Student: How does a binder cover a site that mixes acidic side chains, exposed loop backbone and greasy patches? The target is a transporter substrate-binding domain-containing protein from Micrococcales.

Target: MALAGILLLTACTSIPADAAGTSDRVRGGELRAGITHNPPWTDTSSGEPTGAEVALVESLARALDARVEWVEGSEAVLADALHEGELDMAVGGFTDDTPWTDQAAVTAVYREVRNDRGVTEKHVMLTRPGENRFLVTVEDHLRENGADR

Starting minibinder, 79 residues: QPLEELMKQYNIELIIHVLELIKEERGEEEYQKYVNAFLLILELAKKAKTNEERRKARELMRSLIRALLKVQEEIEAAQ

Backbone model:
């Protein structure tokens, strides 16, 4: 005969802030970071990534006791990977007019720069959509570290 | 389209679950304050016609989410 009462629902006591648990998975593990080439923010031309946004991601990973796994691609490839849950975040000089808002979450602006045409660019990073705790974690790091590092 | 993009970015279903937690643990008055803020942000997103208006709706939603997550953490820490 089947066992009755095997499991009653207890899910009401804790609701995950990340739909896929990204913050918990990354802490002490790997941070899957997409990168597109866009000097001086990101430079992938020489093997190991460098640039201002690389430094920010690496310091974020250190704060989380995580290692960074870099995945290079075009913006569109990275946005798709975020949408599919294959990446946790992406960098490469994205701005607040990024077209990828249907595939990724967009951080607060963390830096403003004036480009060669005299236009102010407002820089953001992208995160996996639906990972609200992770998004806030990235934003807090950028707020504390992003202006002059 | 801007409303749909906003809802997808932030997994609105999780936001609703946090609002329900607030109702249970903090009461109807605090719950209604957050619900009213959420509904106003959705209306701004629905009416947004320029990139600046879309960015503002996004900024407001992030601010609400940050506040909700902080309240959730406070409730859970008190447990």
């Amino acid at each position: 005969m089947a066992l009755a009462g095997i499991l009653l629902l207890t899910a009401c006591t804790s609701i995950p802030a990340d739909a896929a648990g990204t913050s918990d998975r990354v802490r002490g593990g790997e941070l899957r970071a997409g990168i597109t080439h866009n000097p001086p923010w990101t430079d992938t031309s020489s093997g190991e990534p460098t640039g201002a946004e690389v430094a920010l991601v690496e310091s974020l990973a250190r704060a989380l006791d995580a290692r960074v796994e870099w995945v290079e691609g075009s913006e569109a490839v990275l946005a798709d990977a975020l949408h599919e849950g294959e990446l946790d975040m992406a960098v490469g000089g994205f701005t607040d007019d990024t077209p990828w808002t249907d595939q990724a979450a967009v951080t607060a602006v963390y830096r403003e720069v004036r480009n060669d045409r005299g236009v102010t660019e407002k820089h953001v990073m992208l995160t996996r959509p639906g990972e609200n705790r992770f998004l806030v974690t990235v934003e807090d790091h950028l707020r504390e570290n992003g202006a002059d590092r | 389209q801007p409303l749909e993009e906003l809802m997808k970015q932030y997994n609105i279903e999780l936001i609703i679950h946090v609002l329900e937690l607030i109702k249970e643990e903090r009461g109807e008055e605090e719950y209604q304050k957050y619900v009213n803020a959420f509904l106003l942000i959705l209306e701004l997103a629905k009416k947004a016609k320029t990139n600046e208006e879309r960015r503002k709706a996004r900024e407001l939603m992030r601010s609400l989410i940050r506040a909700l997550l902080k309240v959730q953490e406070e409730i859970e820490a008190a447990q």

Tutor: Each contact has to repay the cost of displacing water. All the structures and binding outcomes here are computed, not measured.

Student: Quick sanity check on R55H with E59D: gain, loss or wash?

Tutor: A predicted gain, and both swaps carry forward. In helix 4, binder His55 trades arginine's salt bridge to target Asp96 for a hydrogen bond to its backbone and contact with Asp97. Position 59 makes no lasting contact, but neither swap is isolated.

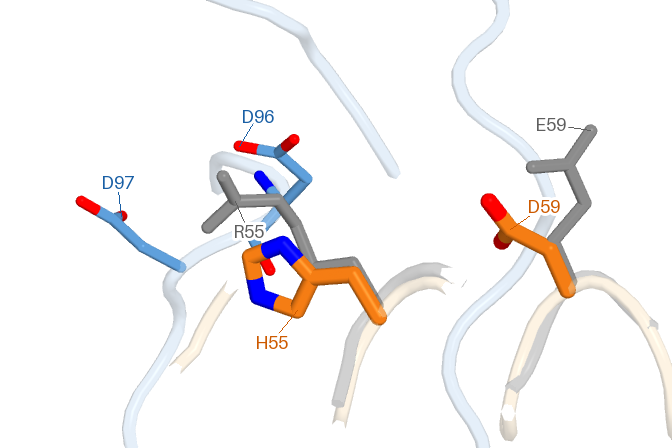
R55H and E59D near target Asp96 and Asp97, with old side chains gray, new ones orange and target residues blue. Only one of the repeated predictions is pictured each time, with dashes for its possible hydrogen bonds; the text goes by what most predictions agree on, which may be fewer bonds.

Student: Is K8H with Q72W likely to harm binding?

Tutor: Yes, the prediction is worse. Binder position 8 moves from target Asp102 to His83 and Pro129. Binder Trp72 rests against target Ile15 and Pro16 but loses glutamine's hydrogen bond to the Ile15 backbone. Binder Glu73's salt bridge to target Arg133 also goes.

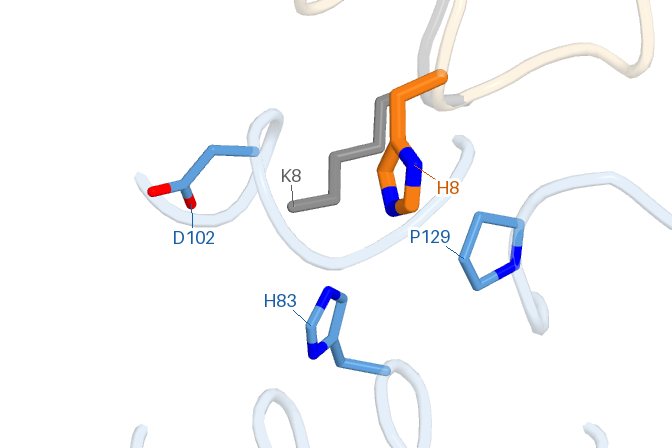
K8H near target His83, Asp102 and Pro129.

Student: I'm considering ordering Q9S with Y10Q. Better or worse than the best design so far?

Tutor: Far worse, computationally, with no reliable placement. Binder Gln9 had hydrogen-bonded to target Thr101's backbone, and binder Tyr10 had covered target Leu135. Serine may be too short and glutamine too polar for those jobs.

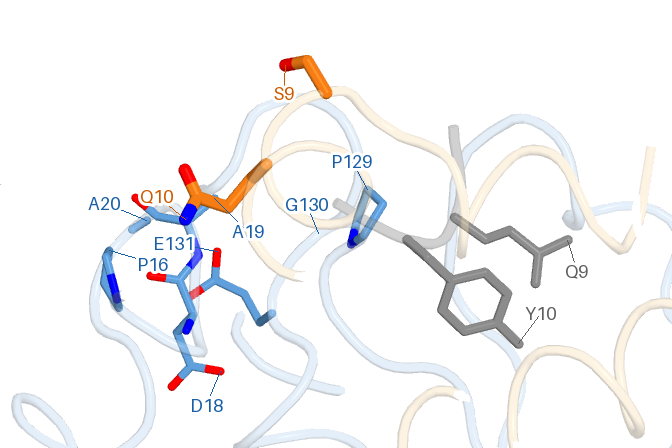
Q9S and Y10Q laid onto the earlier pose, near target Pro129 and Gly130.

Student: True or false: Q9L with L69Q binds less tightly.

Tutor: True, far less in the prediction, and the binding arrangement is uncertain. Leucine cannot make binder Gln9's side-chain hydrogen bond, while glutamine puts a polar amide where binder Leu69 met target Ala17, Arg133 and Val136. Either could hurt.

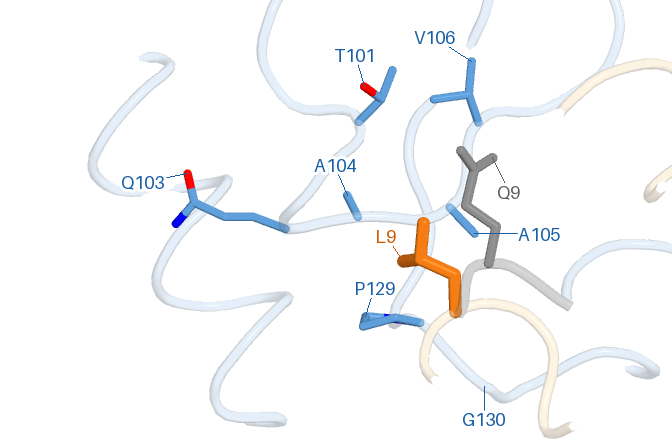
Q9L near target Thr101, Ala105 and Gly130.

Student: I only have budget for improvements. Does Y10S with I65T qualify?

Tutor: It doesn't; expected binding falls steeply, and no convincing complex emerges. Binder Tyr10 and Ile65 had leaned on target Leu135 and Asn132 respectively. Smaller, polar replacements probably leave that helix poorly covered.

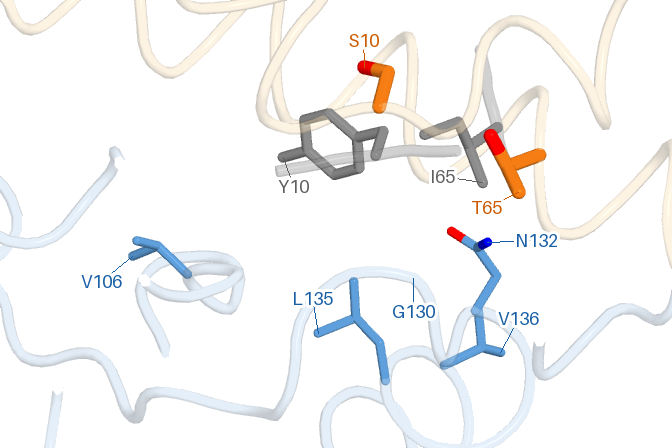
Y10S and I65T near target Asn132 and Leu135.

Student: What happens if we go with Q9V and R66F?

Tutor: Modelled binding gets much weaker. Binder Val9 keeps the backbone hydrogen bond with target Gly130 but loses the one to Thr101. Binder Phe66 touches target Val136, apparently a poor return for arginine's salt bridges to Glu139 and Asp140.

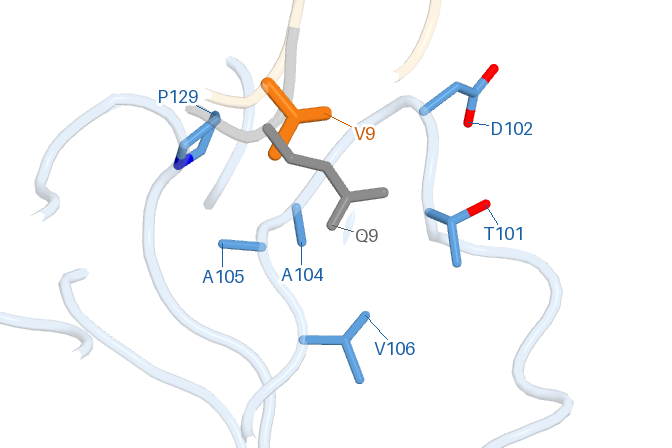
Q9V near target Thr101, Ala104 and Ala105.

Student: V18K with R58V: gain, loss or wash?

Tutor: A predicted loss. Binder Val18 only grazed target Ile15, whereas lysine lies against it and hydrogen-bonds to Pro16's backbone. However, binder Val58 gives up arginine's bond to target Asp96's backbone and its contact with Val106, which may outweigh that.

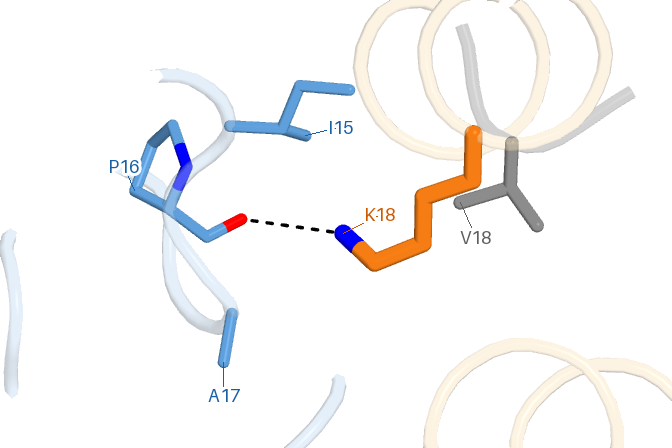
V18K near target Ile15, Pro16 and Ala17.

Student: Is L14K with I65Y likely to be harmful?

Tutor: Yes, severely by prediction, leaving no trustworthy fit. Lysine brings charge where binder Leu14 touched target Ala17, and tyrosine may crowd the spot where binder Ile65 met target Asn132.

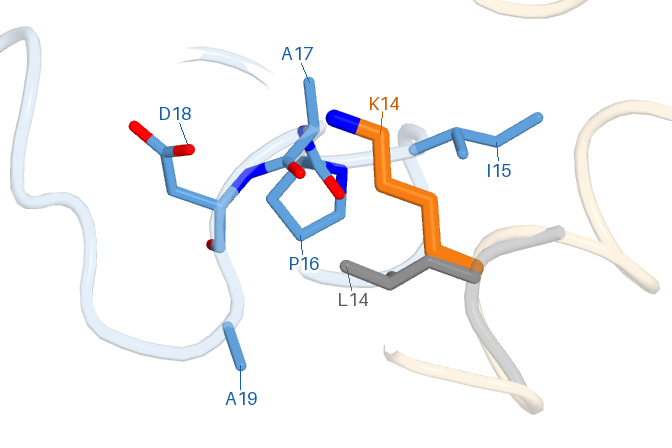
L14K laid onto the earlier pose, near target Ile15 through Ala19.

Student: If I order L69Y with Q72W, will it bind better or worse?

Tutor: Worse; computed binding drops. Binder Tyr69 keeps target Arg133 and reaches Asn132, but leaves Ala17 and Val136. Binder Trp72 again forfeits the hydrogen bond to target Ile15, and binder Glu73's salt bridge again disappears.

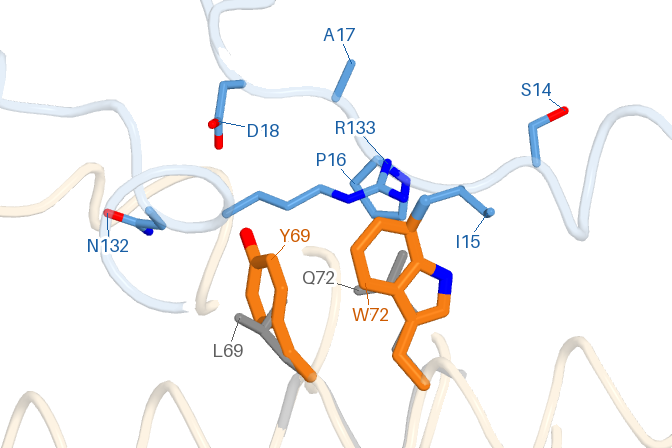
L69Y and Q72W near target Ile15, Pro16, Asn132 and Arg133.

Student: True or false: Y10T with R62L loosens binding.

Tutor: True, and the predicted drop is large. Binder Thr10 no longer reaches target Leu135. Binder Leu62 still does, but loses arginine's contacts with target Thr107 and Ala108 and its salt bridge to Glu139, so packing and charge pairing suffer together.

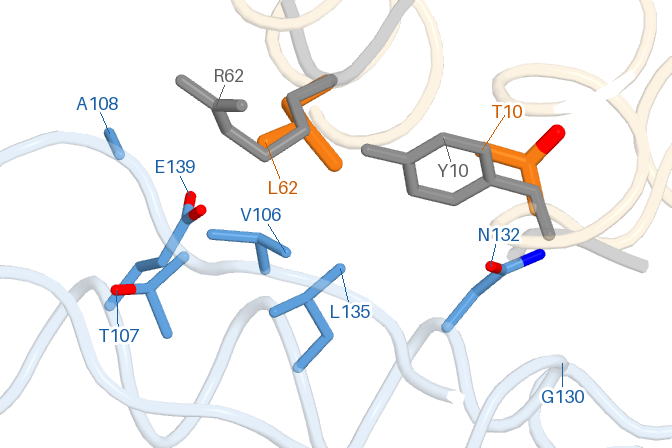
R62L and Y10T near target Thr107, Leu135 and Glu139.

Student: Does V18L with L69R earn a place in my budget?

Tutor: No; expected binding plunges, without a dependable bound structure. Binder Val18 merely brushed target Ile15, while binder Leu69 sat against target Arg133 and Val136. Arginine there plausibly brings charge repulsion, though this round cannot separate the swaps.

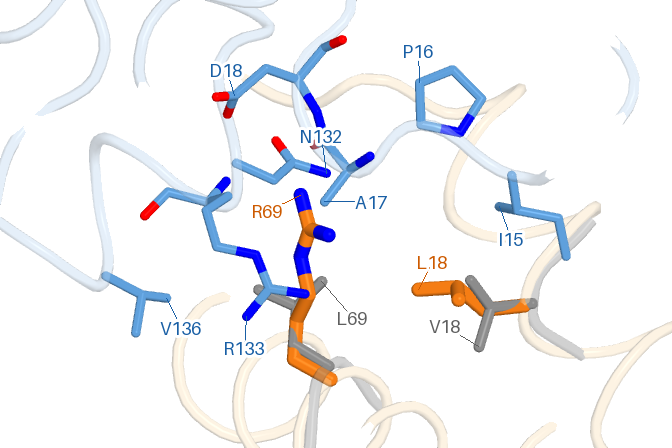
L69R and V18L laid onto the earlier pose, near target Ile15, Arg133 and Val136.

Student: What happens with H55R and M61F?

Tutor: Predicted binding gets much weaker. Binder Arg55 regains its salt bridge to target Asp96 in place of the backbone hydrogen bond, and neither residue at 61 steadily touches the target. The contacts don't explain so large a fall.

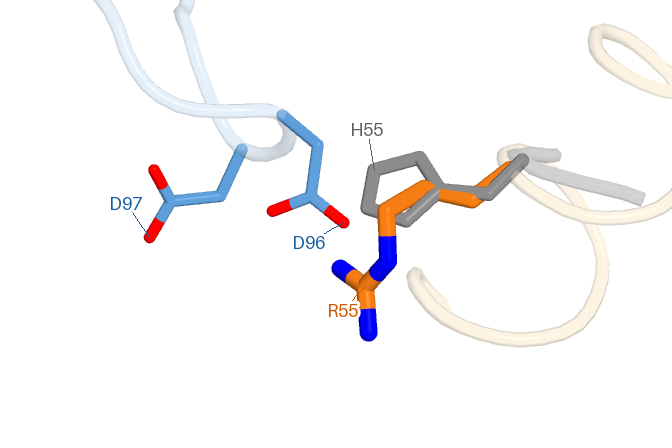
H55R near target Asp96 and Asp97.

Student: Quick check on H17E with Q72Y: gain, loss or wash?

Tutor: A computed wash, so the best design so far stands. Binder Glu17 touches target Ile15 as histidine did. Binder Tyr72 also leans on Ile15 and, unlike tryptophan, preserves the hydrogen bond to its backbone, perhaps explaining the tolerance.

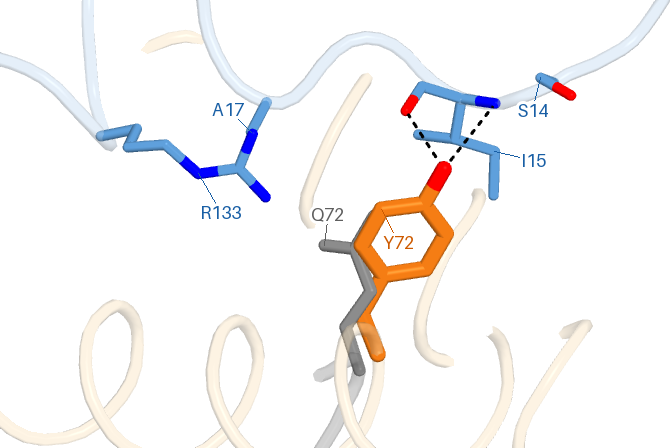
Q72Y near target Ser14, Ile15 and Arg133.

Student: Is Y10F with H17E likely to hurt?

Tutor: No, the predicted benefit is large, and both carry forward. Binder Phe10 still covers target Leu135, and binder Glu17 still meets target Ile15. Binder Arg62 gains a hydrogen bond to target Val106's backbone. Shedding tyrosine's hydroxyl may make the ring cheaper to bury. The previous round hints that Y10F matters more, without isolating it.

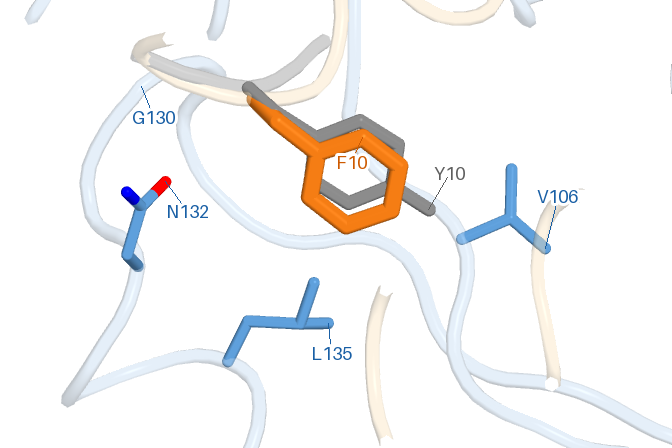
Y10F near target Val106, Asn132 and Leu135.

Student: I'm weighing an order for L14W with H55R. Better or worse?

Tutor: Better; modelled binding improves, and both are kept. Binder Leu14 was by now touching target Pro16, Asp18 and Ala19; tryptophan's broad ring spans Ile15, Pro16 and Ala17. Binder Asn11 gains two hydrogen bonds to that loop's backbone, suggesting a snugger fit. Binder Arg55 restores the salt bridge to target Asp96, though its share is unclear.

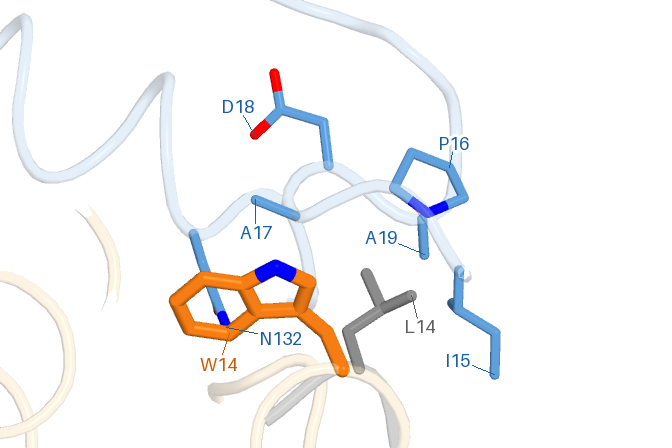
L14W near target Ile15, Pro16 and Ala17.

Student: True or false: K8S with E17G binds less tightly.

Tutor: False; predicted binding is roughly equal, and neither is kept. Binder position 8 only skims the target either way. Glycine removes binder Glu17's hydrogen bonds to the backbone of target Ser14 and Ile15, so those may add little.

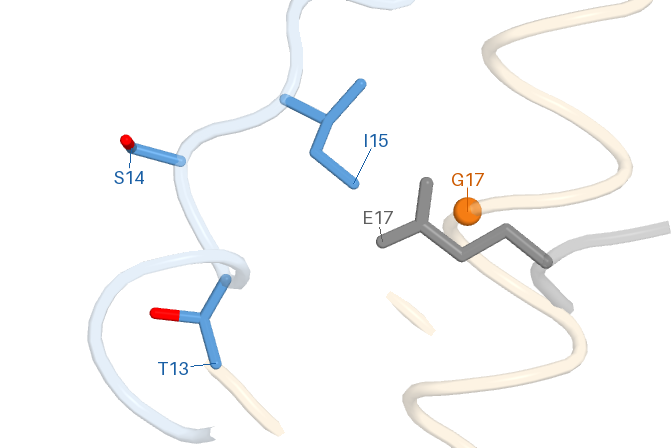
E17G near target Thr13, Ser14 and Ile15.

Student: Which design ranks best overall?

Tutor: The one from round fifteen, predicted to bind far better than the start, with a confidently modelled interface. It carries Y10F, L14W, H17E and E59D, with arginine back at 55.

Final sequence: QPLEELMKQFNIEWIIEVLELIKEERGEEEYQKYVNAFLLILELAKKAKTNEERRKARDLMRSLIRALLKVQEEIEAAQ

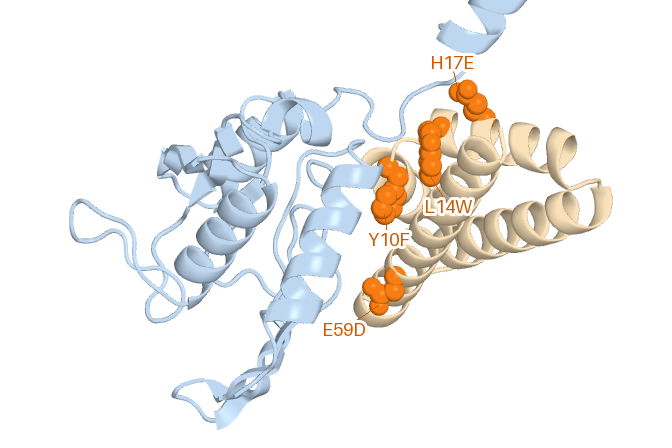
The whole final complex, target pale blue and binder pale orange, with side chains that differ from the start as orange spheres.

Student: So what does this target want from a binder?

Tutor: The swaps come in pairs, so individual preferences are inferences. The predictions favor nonpolar cover: binder Phe10 on target Leu135, Ile65 on target Asn132, Leu69 on target Arg133 and Val136, and Trp14 across the target's Ile15 loop. They also favor long polar side chains: binder Gln9 and Arg58 bonding to target backbone, and binder Arg62 and Arg66 pairing with the target's acidic Glu139 and Asp140 patch. Binder position 17 looks forgiving, and 55 can hold histidine or arginine.

They argue against replacing Gln9 or the arginines at 58, 62 and 66 with shorter or nonpolar residues. They also disfavor losing the ring at 10, lysine at 14, threonine or tyrosine at 65, polar or charged residues at 69, and tryptophan at 72.